Q: A tryptophan sits among leucines, alanines and acidic residues on a largely helical face of dihydropteroate synthase from Acidimicrobiales. That protein is the target: MATLTVMGIVNVTPDSFSDGGSYLDADDAVAHGLRLVAEGADVIDVGGESTRPGAEPVSVDAELARVLGVVEQLSEKVTVSIDTRHEAVARAAVAAGATILNDVGASLGRVAADLGVGWVAMHSPADPSVMARHVHYVDVVDEVTSSLVDAAEDALSAGAPRVWIDPGIGFGKDLDGNLDLLAHLDQLVTTGWPVALGTSRKSSLGILSGQADRLIDPAAFDPPTEDRLEASLATAVWAATAGVEMLRVHDVALTVEAIAAARGTNFIHDGALASHYTVKEC

The starting design is a 69-residue minibinder: MKILELLEKKKKNAKEPTKELIQFLILLFEYVEKDDGETEEKREEYEQAAEIILEYIDKLDKRRKEKKK

How do they meet?

A: The binder's second and third helices lie across that face, with L28, F29, V32 and Y46 against the target's tryptophan, W238. Residues we discuss numbered up to 69 are the binder's, and higher ones are the target's. All structures and effects on binding here are computed, with nothing measured in an experiment.

Q: The first round is K59→P, at a third-helix lysine with no lasting target contact. Does it improve or worsen binding?

A: It is predicted to worsen it. Proline makes no lasting contact either, so the cost probably arises within the binder, where proline removes a backbone hydrogen bond and tends to kink a helix.

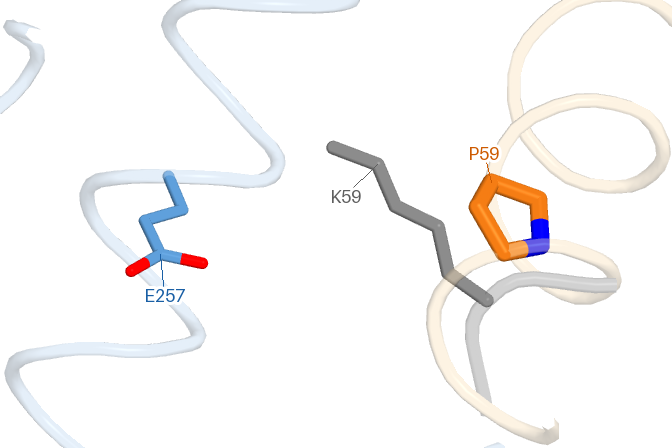
K59→P near target E257, with the old side chain gray, the new one orange and target residues blue. Each close-up shows one of several predicted models, with close polar atoms joined by dashes; some don't hold up in repeat predictions, and the text doesn't count them.

Q: E20, in the second helix, hydrogen-bonds to S209 and forms a salt bridge with R228, but lies near the negative D213. Which binds more tightly, E20→M or the best design so far?

A: Neither; they look equivalent in the predictions. Methionine rests against S209, D213 and P223. New packing and relief from repulsion may offset the lost polar bonds. E20 stays.

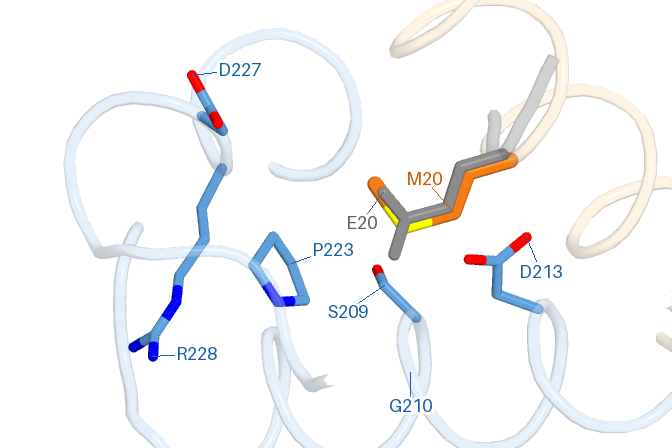
E20→M with target S209, D213, P223 and R228.

Q: Imagine E20→Y at that same glutamate, together with I53→Y, whose third-helix isoleucine touches A234 and V237. How would affinity compare?

A: Predicted affinity is lower. Y20 trades the glutamate's partners for I216. Y53 contacts L233, A234 and V237 and hydrogen-bonds to the backbone of E230. Losing the bonds at 20 or fitting a hydroxyl beside a nonpolar patch could be costly, but neither mutation can be blamed alone.

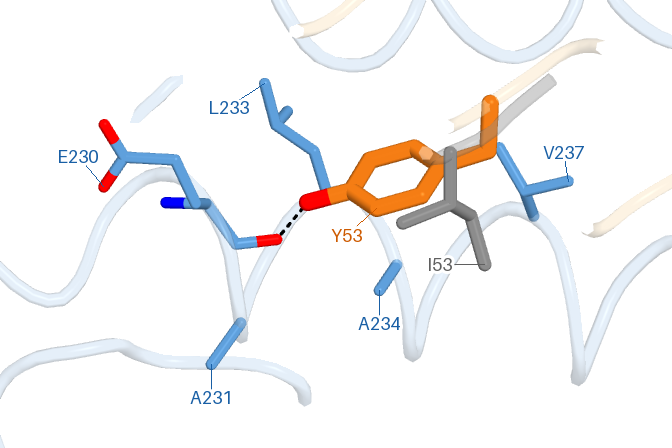
I53→Y with target E230, L233, A234 and V237.

Q: L28, in the second helix, nestles against L182, A183 and W238. Is L28→N likely to be harmful?

A: Yes, the predicted loss is large, and the binder has no reliable placement on the target. A polar amide probably cannot replace leucine on this greasy surface, where it would shed water with little in return.

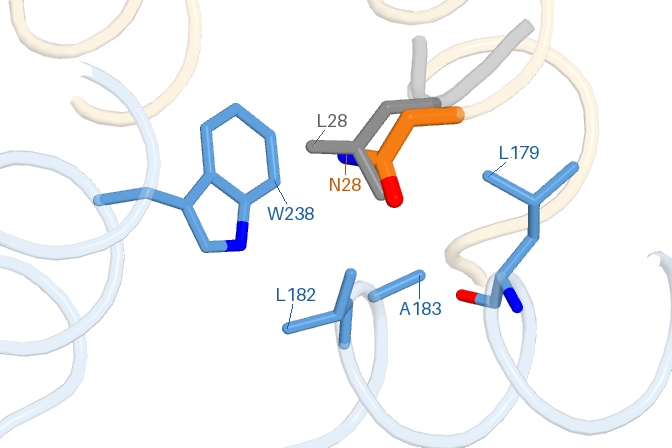
L28→N, overlaid on the earlier design's pose, with target L179, L182, A183 and W238.

Q: L60, in the third helix, only grazes L229 and L233. Does L60→Y help or hurt?

A: It hurts predicted binding badly. The complex is too uncertain for new contacts to be read. Tyrosine may be too bulky or polar here, since light contact need not mean spare room.

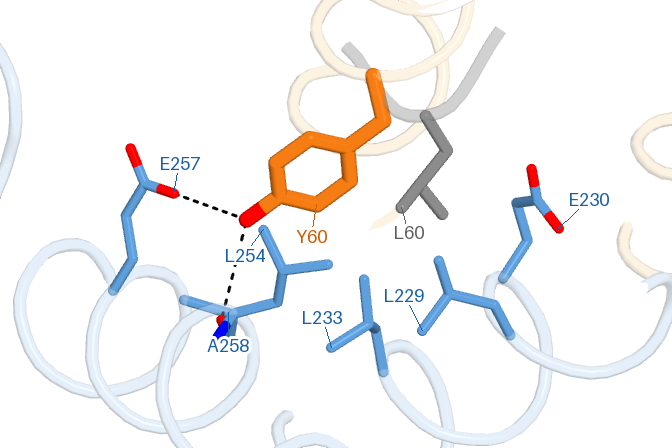
L60→Y with target L229, L233, L254 and E257.

Q: In the loop between those helices, D35 hydrogen-bonds to H184, and E38 sits near the similarly charged D186. Which binds better, D35→L with E38→D or the best design so far?

A: The best design so far, by a wide predicted margin. The variant finds no convincing binding arrangement. Leucine's side chain cannot keep the hydrogen bond, and aspartate retains the negative charge at 38. Either mutation might also reshape the loop.

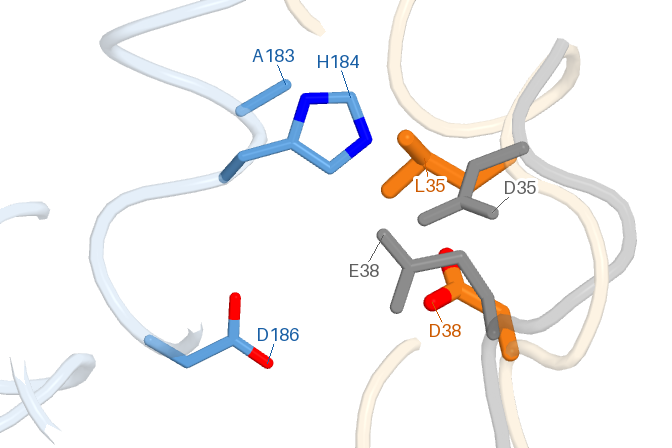
D35→L and E38→D with target A183, H184 and D186.

Q: Suppose the third helix takes E45→N and I53→K. E45 just brushes T241, while I53 lies on A234 and V237. What happens to affinity?

A: It is expected to fall sharply, and no dependable pose emerges. Burying lysine's charge against nonpolar residues is a plausible cause, though E45→N may contribute.

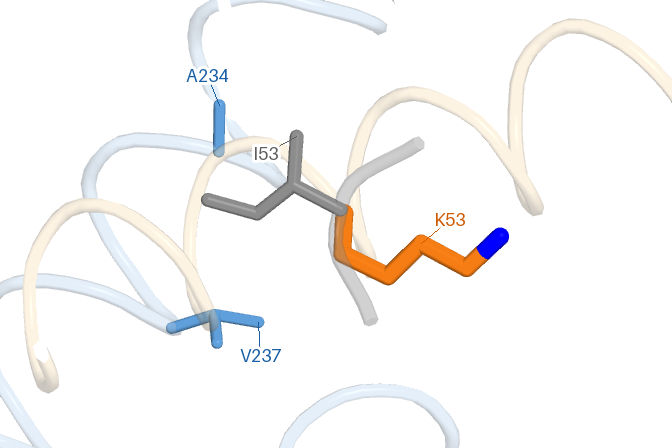
I53→K, overlaid on the earlier design's pose, with target A234 and V237.

Q: Next door, I52 touches A262. Is I52→L likely to do harm?

A: No, it is predicted to help, and this becomes the best design so far. Leucine touches the same alanine, so the contacts don't explain the gain. Its greater preference for helices may play a part.

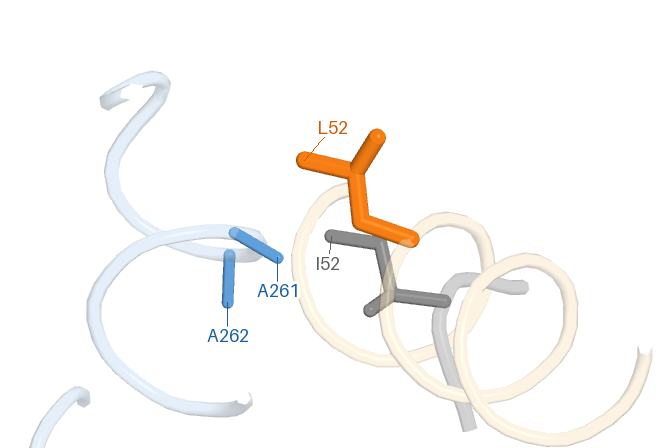
I52→L with target A261 and A262.

Q: With L52 in place, I53 contacts L233, A234 and V237. One turn along, Y56 lies against E257 and A258, hydrogen-bonding to the glutamate. Do I53→F and Y56→F together improve or worsen binding?

A: They improve predicted binding, and both are carried forward. F53 keeps the isoleucine's partners and reaches A258. F56 gives up the hydrogen bond but touches E257, A258 and A261. The rings probably cover this alanine-rich surface more fully, although their separate contributions are unknown.

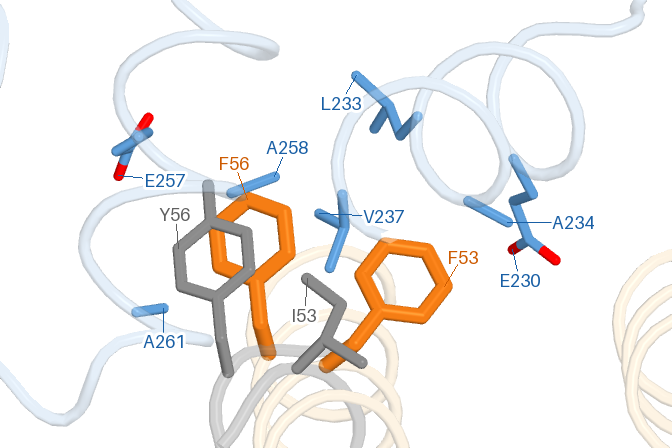
I53→F and Y56→F with target L233, A234, V237, E257, A258 and A261.

Q: In the second helix, Y31 hydrogen-bonds to D176 and also rests on L179 and D180. Compare Y31→K with the best design so far: which holds more tightly?

A: The lysine variant, according to the predictions, so K31 is kept. It forms salt bridges with D176 and D180 and lies along L179 and A183, while V32 loses contact with A183. Lysine seems to suit this mixed patch, offering a positive tip to the acids and a hydrocarbon stem to their nonpolar neighbours.

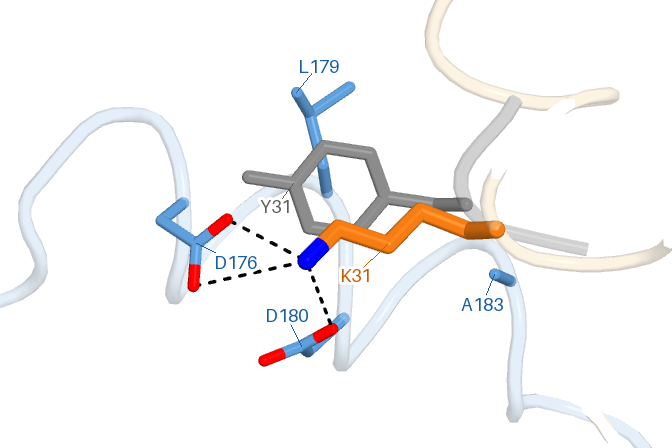
Y31→K with target D176, L179, D180 and A183.

Q: In that same helix, L21 touches E230 and F29 touches W238. How would a version with L21→K and F29→I compare?

A: Its computed affinity is much lower. K21 still touches E230 and hydrogen-bonds to the backbone of D227, and I29 remains on W238. Elsewhere, R64 gains a salt bridge with E230, but T18 loses its hydrogen bond to E230, K31 leaves A183 and F53 leaves A258. Removing an aromatic partner of the tryptophan may loosen the fit, though the lysine could also be responsible.

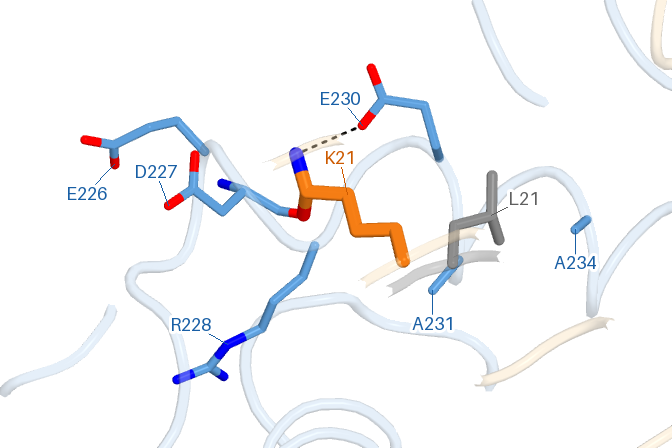
L21→K with target D227, E230, A231 and A234.

Q: L27, also in the second helix, leans on L179. Would L27→F damage binding?

A: No, it is predicted to be neutral, and leucine stays. The ring keeps L179 and adds A212 and L215, while E20, L28 and D35 pick up contacts elsewhere. The contacts don't reveal why this broader coverage brings no benefit.

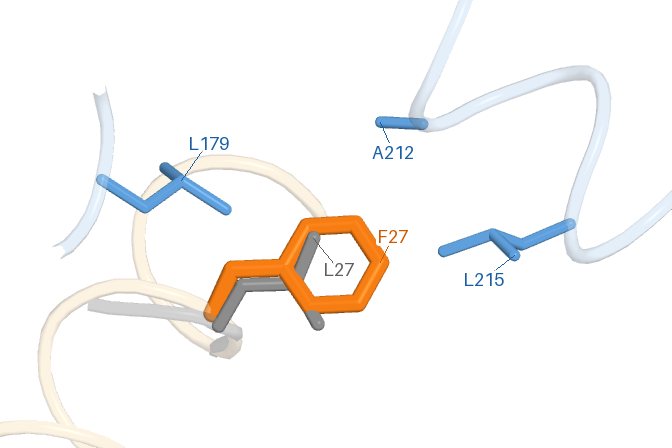
L27→F with target L179, A212 and L215.

Q: Back at L21, against E230, does L21→I alone strengthen or weaken the hold on the target?

A: Neither; the modelled effect is neutral, so L21 remains. Isoleucine touches A231 and A234 as well as E230. Among other shifts, E230 gains a salt bridge with R64 and loses its hydrogen bond with T18, so gains and losses may cancel.

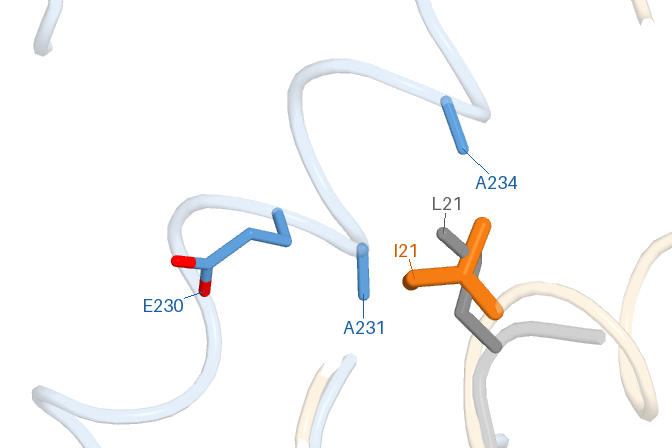
L21→I with target E230, A231 and A234.

Q: V32 in the second helix touches W238, and A49 in the third skims V237, T241 and A262. Which binds more tightly, V32→I with A49→R or the best design so far?

A: The best design so far is predicted to bind far more tightly. The variant cannot be placed with confidence. A long, charged arginine probably crowds a space that suits alanine, but the extra bulk at 32 could matter too.

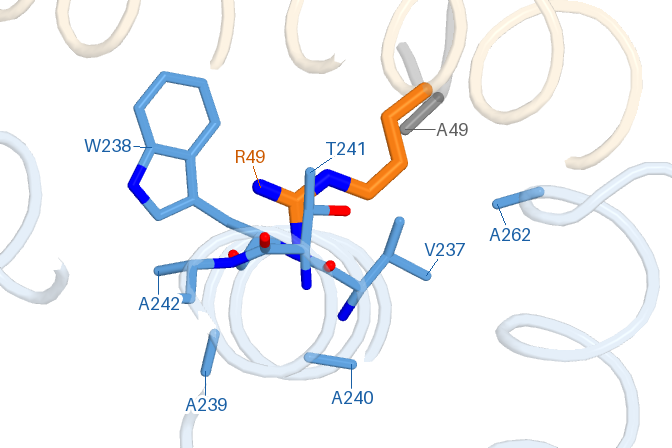
A49→R, overlaid on the earlier design's pose, with target V237, W238, T241 and A262.

Q: F56 covers E257, A258 and A261. If F56→R is the only mutation, where does affinity end up?

A: Far lower, in the prediction. Arginine scarcely reaches E257 despite their opposite charges, and T18 loses its hydrogen bond to E230. The likely cost is the missing ring against the alanines.

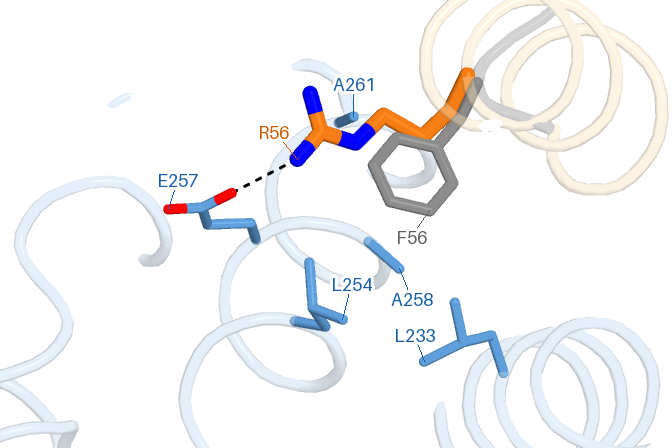
F56→R with target E257, A258 and A261.

Q: Is F56→E, replacing that same ring, likely to be harmful?

A: Yes, it is expected to be very harmful. Glutamate touches E257, bringing like charges together, and lets go of both alanines. T18 again loses its hydrogen bond, and new contacts from E20, V32 and R64 apparently cannot compensate. With either charge faring poorly, this position seems to depend on nonpolar packing.

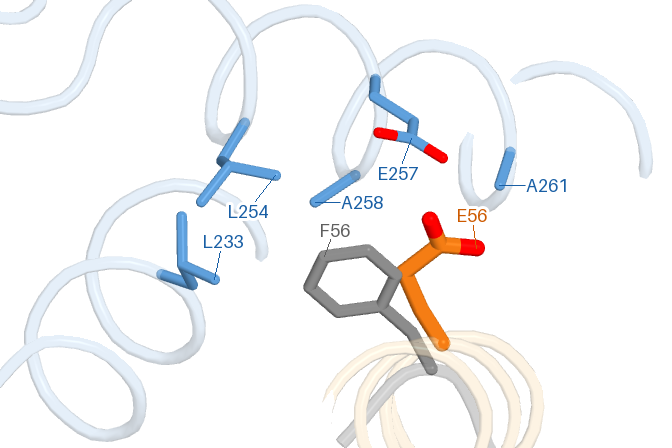
F56→E with target E257, A258 and A261.

Q: Which design is best overall?

A: The one carrying Y31→K, I52→L, I53→F and Y56→F, which is predicted to bind far better than the start and has a confidently modelled interface. Its sequence is: MKILELLEKKKKNAKEPTKELIQFLILLFEKVEKDDGETEEKREEYEQAAELFLEFIDKLDKRRKEKKK

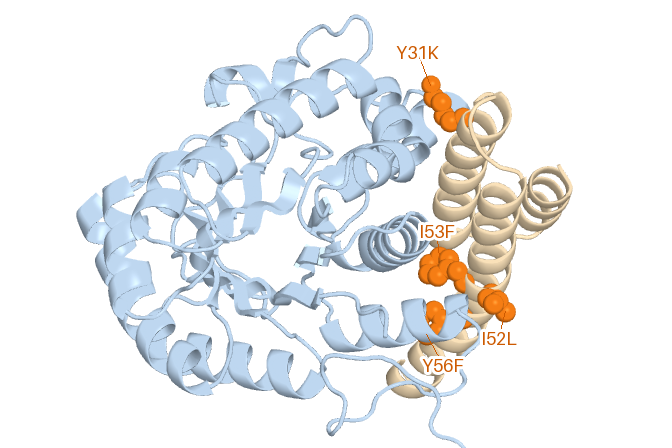
The final complex, with the target pale blue, the binder pale orange and side chains that differ from the start as orange spheres.

Q: What does this target want from a binder?

A: The predictions favor a nonpolar core with matching charges at its edges. In the second helix, F24, L27 and L28 cover the patch around target L179 and L182, while L28, F29 and V32 join Y46 around W238. Beside that core, lysine at 31 suits target D176 and D180. In the third helix, they favor leucine at 52 and the phenylalanine pair at 53 and 56, over the surface running from L233 and V237 to A258 and A262. T18, D35 and R63 add polar links to E230, H184 and E257, respectively.

They argue against asparagine at 28, either charge at 56, proline at 59 and tyrosine at 60. Paired mutations also cast doubt on charges at 21, 49 and 53, and on giving up F29 or D35. Extra contacts alone, as at 21 and 27, bring no predicted gain.